Biochemist: The target is a YCII-related domain-containing protein from Lactococcus lactis: MFLVEINIKETELNKLTETEATMMLEQHRKWFNNYAEKGTFLLVGPFKNSGMSGMIISKNDNIELLQAIISEDVYYPNLAEYSIREFSANIISDKLKNYKGE

The starting binder is a nanobody: QVQLAESGGGLVQAGGSLRLSCAASGRTSSIKALGWFRQAPGKERDFVAGIFVADGSTYYADSVKGRFTITRDNYKNTLYLQMDSLKPEDTAVYYCKGILNFISESEPFHVWGQGTLVTVSS

Backbone model:
Amino acid sequence: MFLVEINIKETELNKLTETEATMMLEQHRKWFNNYAEKGTFLLVGPFKNSGMSGMIISKNDNIELLQAIISEDVYYPNLAEYSIREFSANIISDKLKNYKGE
Amino acid sequence: QVQLAESGGGLVQAGGSLRLSCAASGRTSSIKALGWFRQAPGKERDFVAGIFVADGSTYYADSVKGRFTITRDNYKNTLYLQMDSLKPEDTAVYYCKGILNFISESEPFHVWGQGTLVTVSS
Repeated sequence: MFLVEINIKETELNKLTETEATMMLEQHRKWFNNYAEKGTFLLVGPFKNSGMSGMIISKNDNIELLQAIISEDVYYPNLAEYSIREFSANIISDKLKNYKGE
Repeated sequence: QVQLAESGGGLVQAGGSLRLSCAASGRTSSIKALGWFRQAPGKERDFVAGIFVADGSTYYADSVKGRFTITRDNYKNTLYLQMDSLKPEDTAVYYCKGILNFISESEPFHVWGQGTLVTVSS
């Protein structure tokens, strides 16, 4: 599996009008919602108390495919920083779905 | 880089129509979004309409919704604004704007055209 961390650059985003920033956020949400519906993104959520940042748990197809998917995000490459770490999901609780939105 | 050139402005009677064009040249594959802004005398530059390249999603200011239509010709790298039911309040210099992908943070992430004047007479 891959852990993707996304840190949006607020200083760069502030160079846009509020209307433009709102439209870009909607495009960003469409992007991760589309891949969540496809089953590529298995868990998506913002970090609390960390500014404009969040994480994605992605299924493990290959790193090159994941990098291509990330390049489709409206903030790529210059309005956000992206980090990718591969990990093994040794334990997954069957209760994980109970905490959606928490 | 990317250069944007607007055309199609002019004088038109209230209730009339105009079509603006914005021709993009240079590294046009770096364009992620295109839009129209306008600036009336003594006012700030206001958003009019925008389109995202990846999925073609369009956005409109409330003041123009239902009257203006933004479209893009991917083959010609040209952005259009069809303006119908024009009002004197639509009188402004209209600017094309591009939001760009680029690898270096030292490069500008947006670009403006020079503007084209639209005058709507009552």

With each chain numbered sequentially, where do they meet?

Structural biologist: On a largely helical target surface spanning E12 to K30, plus the helix and loop from S71 to L79. The nanobody uses all three CDRs, while its framework F37 and F47 rest on the target's E20 and T19/M23, respectively. Every structure and outcome here is a computational estimate, and none has been measured.

Biochemist: Binder F52 lies against target M23, M24, Q27 and V74, and binder K97 forms a salt bridge with target E20. Would F52L with K97E help or hurt?

Structural biologist: Hurt badly, by prediction, and the variant cannot be placed reliably. Leucine may underfill the hydrophobic patch and glutamate may repel E20, but the effects are entangled.

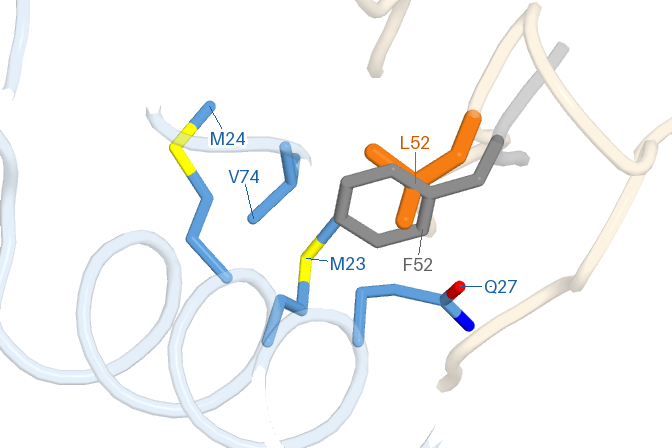
F52L near target M23, M24, Q27 and V74, with the old side chain gray, the new one orange and target residues blue. Throughout, dashed lines are the polar contacts of just the one model drawn; the description keeps to bonds found in a majority of the models.

Biochemist: In CDR3, N101 touches target P77, and F109 covers target K15, L16 and L79. Is binding preserved with N101I and F109H?

Structural biologist: No, predicted binding is reduced, and the docking is uncertain. Smaller, more polar histidine may suit those leucines poorly, though N101I could also contribute.

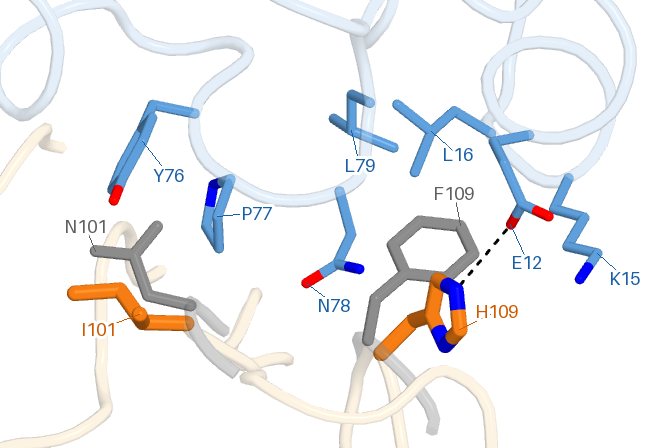
F109H and N101I near target K15, L16, P77 and L79.

Biochemist: Binder Y59 rests on target M23 and hydrogen-bonds to Q27, while binder E105 grazes target K9. Claim: Y59S with E105L beats the running best, still the starting design. Agree?

Structural biologist: Disagree; it is predicted to bind far worse, with no dependable arrangement. Serine probably lacks tyrosine's reach and packing surface, although E105L is not separately assessed.

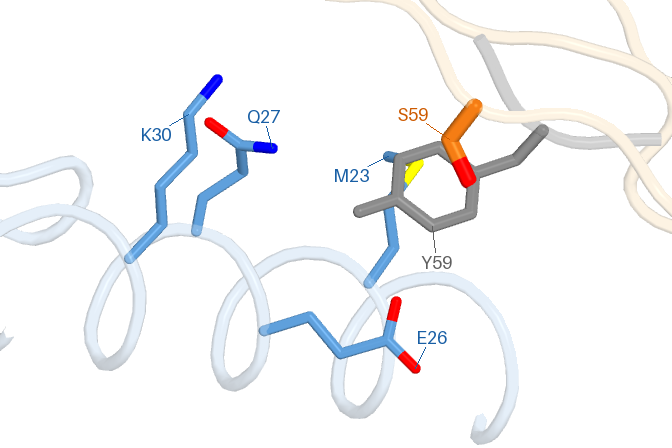
Y59S near target M23, E26, Q27 and K30.

Biochemist: Binder K97 pairs with target E20, and binder L100 brushes target N78. Is it true that K97E with L100Y would leave binding unaffected?

Structural biologist: No, predicted binding drops sharply, and no convincing complex emerges. Both variants carrying K97E fare badly, which fits charge repulsion, but each includes another mutation.

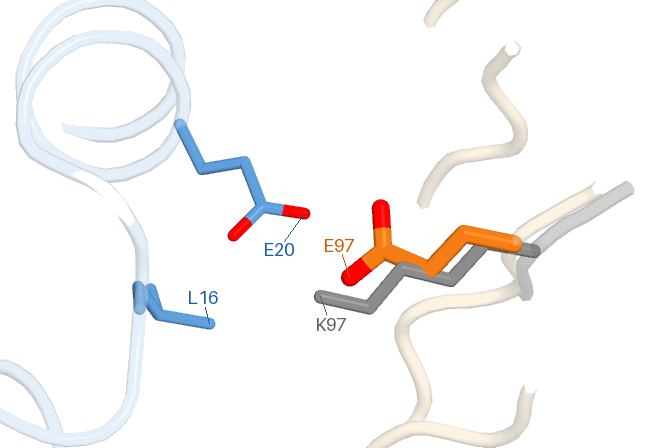
K97E near target L16 and E20.

Biochemist: If F109W alone went in, replacing the ring against target K15, L16 and L79, would the complex be more or less stable?

Structural biologist: About equally stable, as modelled. Tryptophan keeps those contacts, reaches target N78 and hydrogen-bonds to target E12. However, binder K32 loses its bond to N78 and binder N101 leaves P77, perhaps cancelling the gain. The starting design stays.

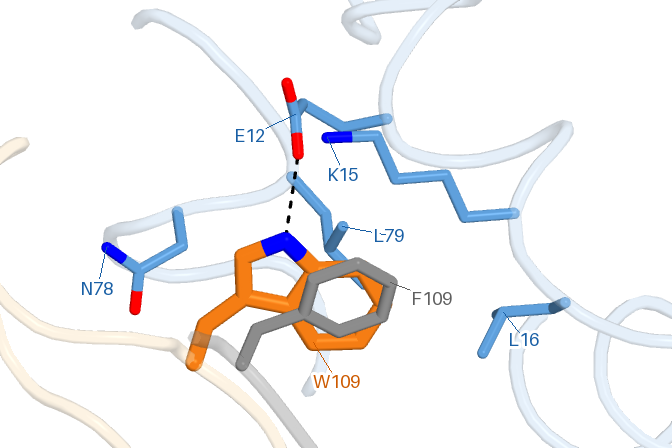
F109W near target E12, K15, L16, N78 and L79.

Biochemist: A54, in CDR2, has no consistent target contact. Does A54I favour binding or disfavour it?

Structural biologist: The prediction favours it, making this the running best. Isoleucine reaches target E72, plausibly lying against the nonpolar stem of the glutamate, which alanine is too short to cover.

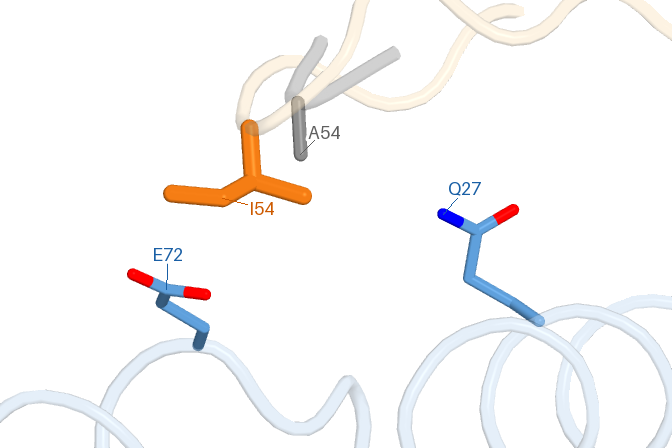
A54I near target Q27 and E72.

Biochemist: Binder I54 now touches target E72, and the backbone of binder F102 hydrogen-bonds to target N78. Would I54Y with F102W help or hurt?

Structural biologist: The prediction says hurt, heavily, and leaves the binding geometry unresolved. Either enlarged side chain might crowd the interface.

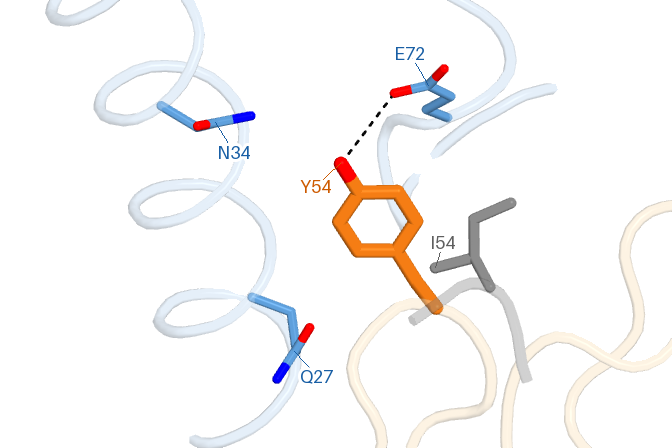
I54Y near target Q27, N34 and E72.

Biochemist: Binder I103 leans on target P77. Is binding preserved with I103V?

Structural biologist: Yes, essentially preserved in the model. The shorter valine has no lasting target contact, suggesting that isoleucine's contribution is modest. The running best keeps I103.

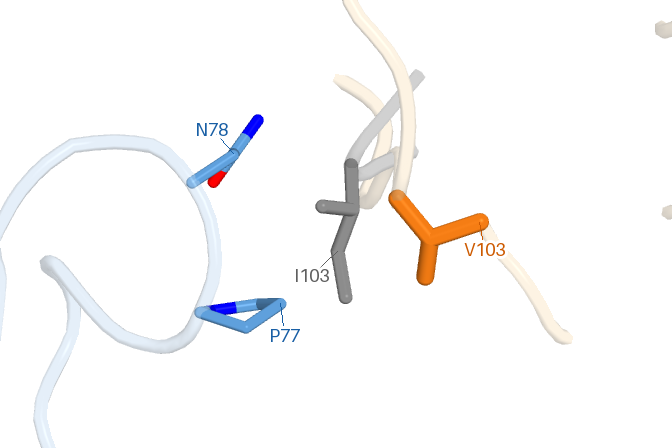
I103V near target P77 and N78.

Biochemist: Binder S57 hydrogen-bonds to target K30, and binder N101 contacts P77. Claim: S57T with N101G is a better binder. Agree?

Structural biologist: Disagree; predicted binding is about equal, so neither is kept. Threonine retains the K30 bond, and glycine only skims P77 and N78. Binder K32 trades bonds to target N78 and the V74 backbone for one to the D73 backbone, while binder Y59 loses its Q27 bond. Apparently this network tolerates some rearrangement.

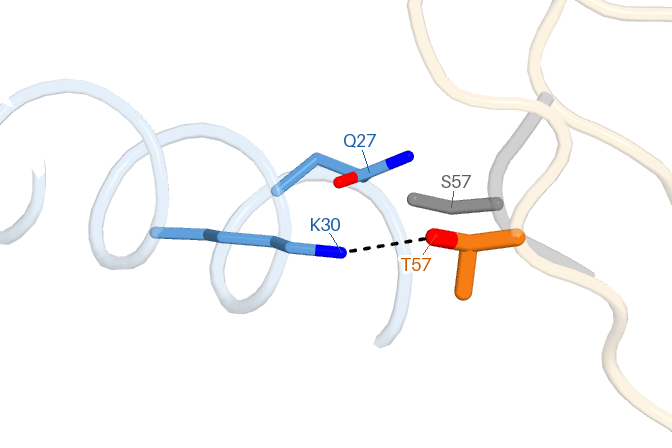
S57T near target Q27 and K30.

Biochemist: Binder F102 holds target N78 through its backbone, and F109 sits on target K15, L16 and L79. Would F102T with F109W leave binding unaffected?

Structural biologist: No, predicted binding rises, and both join A54I in the running best. Threonine keeps the backbone bond and adds a side-chain bond to N78. Tryptophan hydrogen-bonds to target E12 and extends its packing to E12 and N78. Binder K32 and L100 lose their N78 bonds, and I103 loosens from P77. Since F109W alone is neutral in the starting design, threonine's hydroxyl may matter, but the pair shares the credit.

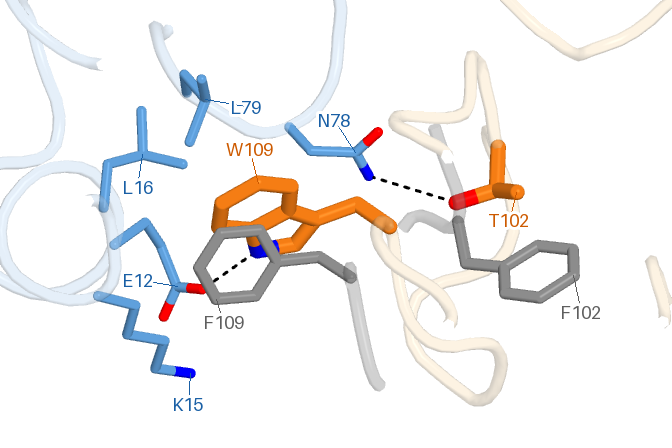
F109W and F102T near target E12, K15, L16, N78 and L79.

Biochemist: With F52L alone, replacing the ring on target M23, M24, Q27 and V74, would the complex be more or less stable?

Structural biologist: Much less stable, by prediction, with no trustworthy placement. This isolates position 52. Hydrophobicity alone seems insufficient; the broad, flat ring probably spans target residues that leucine cannot cover together.

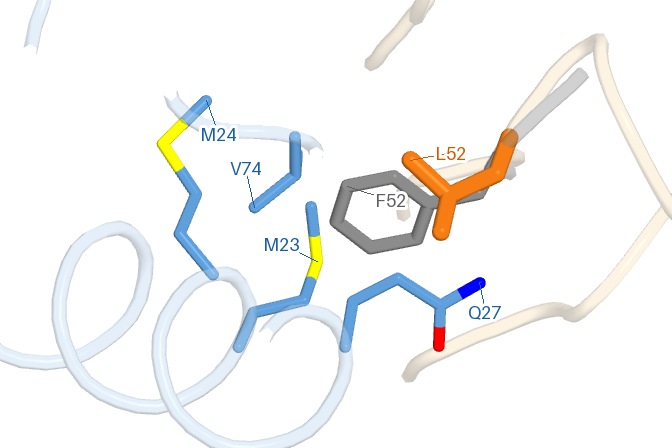
F52L near target M23, M24, Q27 and V74.

Biochemist: Binder I99 lightly touches target L16, E20 and M24, and T102 grips N78 by backbone and side chain. Does I99V with T102D favour binding?

Structural biologist: It strongly disfavours predicted binding. Valine makes no persistent contact, and aspartate keeps only the backbone bond. Lost packing, the lost hydroxyl or an unpartnered charge could each contribute.

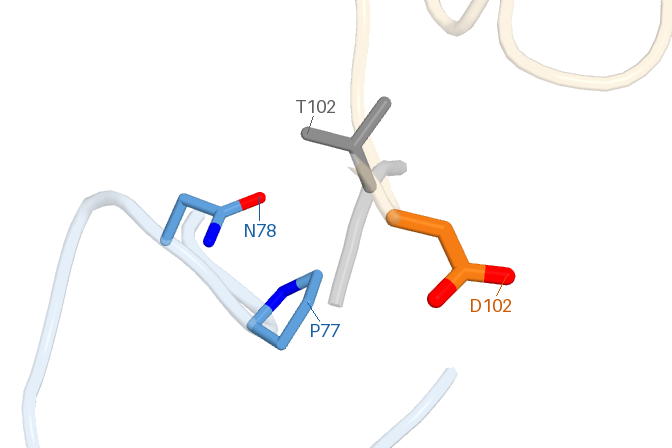
T102D near target P77 and N78.

Biochemist: Would S57T alone help or hurt, given that serine's hydrogen bond to target K30?

Structural biologist: Neither, really, in the prediction. Threonine makes the same bond, and its extra methyl seems to add nothing. Serine stays.

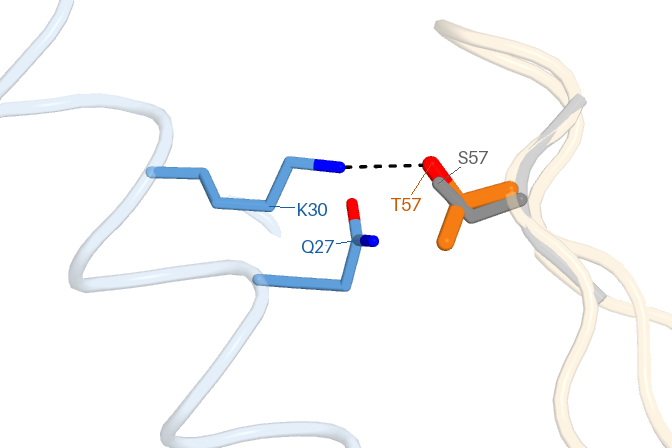
S57T near target Q27 and K30.

Biochemist: Binder S57 and T102 hydrogen-bond to target K30 and N78, respectively. Is binding preserved with S57L and T102L?

Structural biologist: No, it is predicted to weaken. L57 merely brushes Q27 and K30, and L102 retains only the backbone bond. Binder D55 gains a bond to target Q27, but that apparently cannot offset removing both hydroxyls.

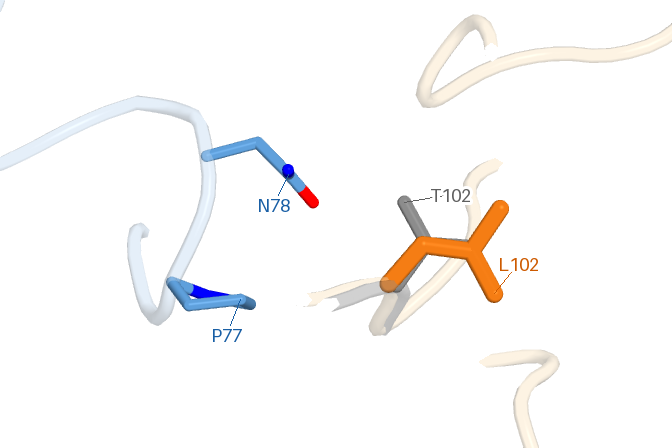
T102L near target P77 and N78.

Biochemist: Binder Y59 contacts target M23 and hydrogen-bonds to Q27. Claim: Y59E improves on the running best. Agree?

Structural biologist: Disagree; modelled binding is worse. Glutamate still touches M23, but loses the Q27 bond and approaches the like-charged target E26. Binder S57 also releases K30. Tyrosine probably suits this spot by offering packing and a hydrogen bond without charge.

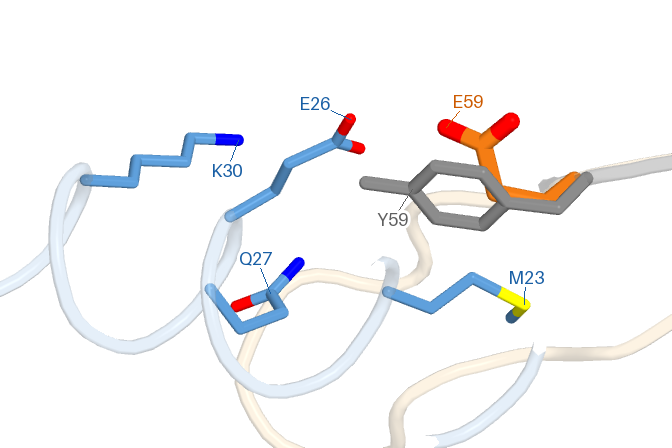
Y59E near target M23, E26, Q27 and K30.

Biochemist: S29, in CDR1, has no regular target contact, and I103 now just grazes P77. Would S29D with I103Y leave binding unaffected?

Structural biologist: Yes, essentially unaffected by prediction, so neither is retained. D29 stays disengaged, while Y103 settles against target Y76 and P77. The contacts don't explain why that extra packing brings no gain.

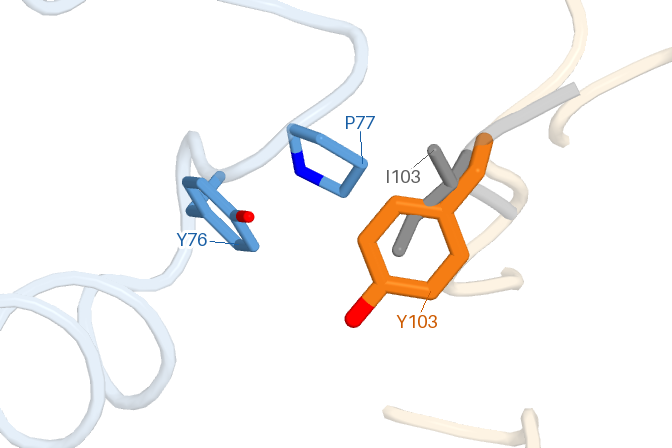
I103Y near target Y76 and P77.

Biochemist: If T102P replaced the threonine hydrogen-bonded to target N78, would the complex be more or less stable?

Structural biologist: Far less stable, as computed. Proline rests against N78, but the backbone and side-chain bonds both vanish. It has neither an amide hydrogen nor a hydroxyl, and may also distort CDR3.

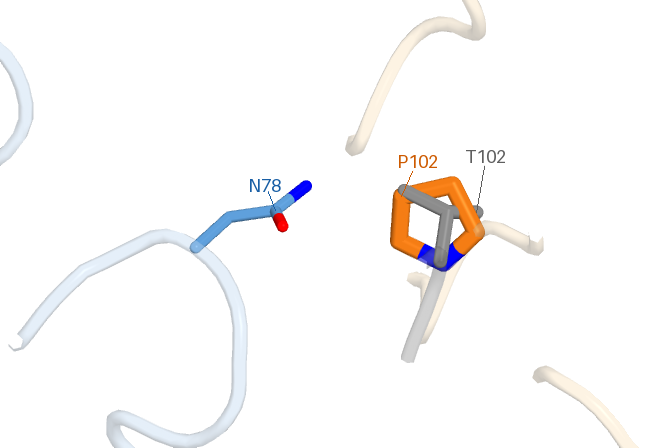
T102P near target N78.

Biochemist: Binder K32 hydrogen-bonds to the target backbone at V74 and Y76. W109 bonds to target E12 and lies against it, K15, L16, N78 and L79. Does K32Y with W109H favour binding?

Structural biologist: Predicted binding is strongly disfavoured, and no reliable structure results. Tyrosine cannot mimic lysine's ammonium group among backbone carbonyls, and histidine offers less surface than tryptophan. Either could be responsible.

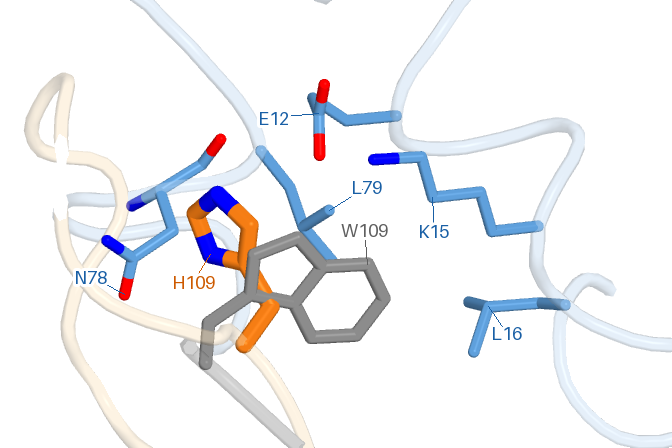
W109H near target E12, K15, L16, N78 and L79, with the variant laid onto the earlier design's pose.

Biochemist: Binder N101 lightly contacts target Y76, P77 and N78, and I103 skims P77. Would N101G with I103L help or hurt?

Structural biologist: Help, according to the prediction, and both are kept. Leucine sits more firmly on P77, glycine keeps the light contacts, and binder K32 exchanges its bond to the target's V74 backbone for one to the S71 backbone. Glycine's flexibility may let leucine settle, though their contributions are not separated.

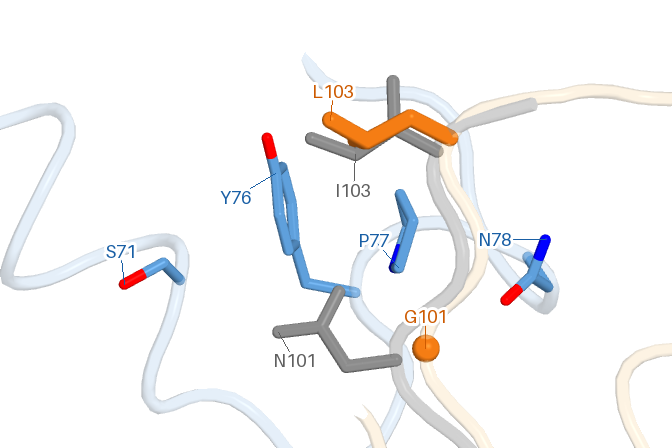
N101G and I103L near target S71, Y76, P77 and N78.

Biochemist: Which design is best overall?

Structural biologist: That one, carrying A54I, N101G, F102T, I103L and F109W. Its interface is confidently modelled, and it is predicted to bind far better than the start.

Its sequence is: QVQLAESGGGLVQAGGSLRLSCAASGRTSSIKALGWFRQAPGKERDFVAGIFVIDGSTYYADSVKGRFTITRDNYKNTLYLQMDSLKPEDTAVYYCKGILGTLSESEPWHVWGQGTLVTVSS

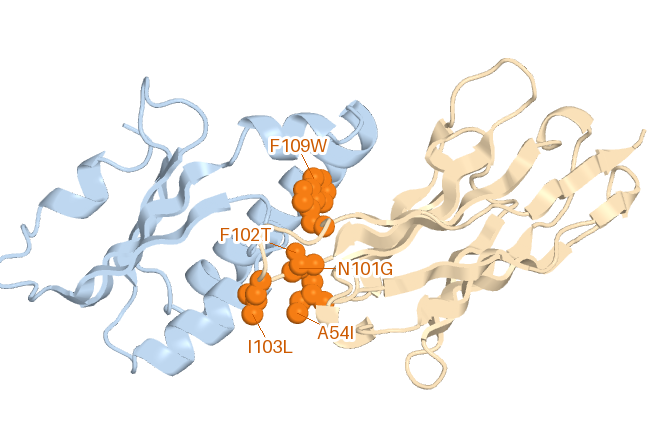
The whole final complex, with the target pale blue, the binder pale orange and side chains that differ from the start as orange spheres.

Biochemist: So what does this target want from a binder?

Structural biologist: The predictions favour aromatic coverage of its helical face: binder F52 over target M23, M24, Q27 and V74, and Y59 on M23 with a bond to Q27, alongside framework F37 and F47. They also favour a large aromatic at binder 109, against target K15, L16 and L79, where tryptophan can bond to E12 as well.

Among polar contacts, the favoured design keeps binder K97 opposite target E20, binder K32 against the backbone of the target's S71 to Y76 stretch, and a small hydroxyl residue at 57 near target Q27 and K30. Threonine at 102 holds target N78 by backbone and side chain. Aliphatic side chains complete the interface: binder I54 on target E72, I99 on M24, and L103 on P77, with glycine at 101.

The clearest predicted liabilities are leucine at 52, glutamate at 59 and proline at 102. Glutamate at 97 and histidine at 109 also look worth avoiding, though that evidence comes only from paired mutations.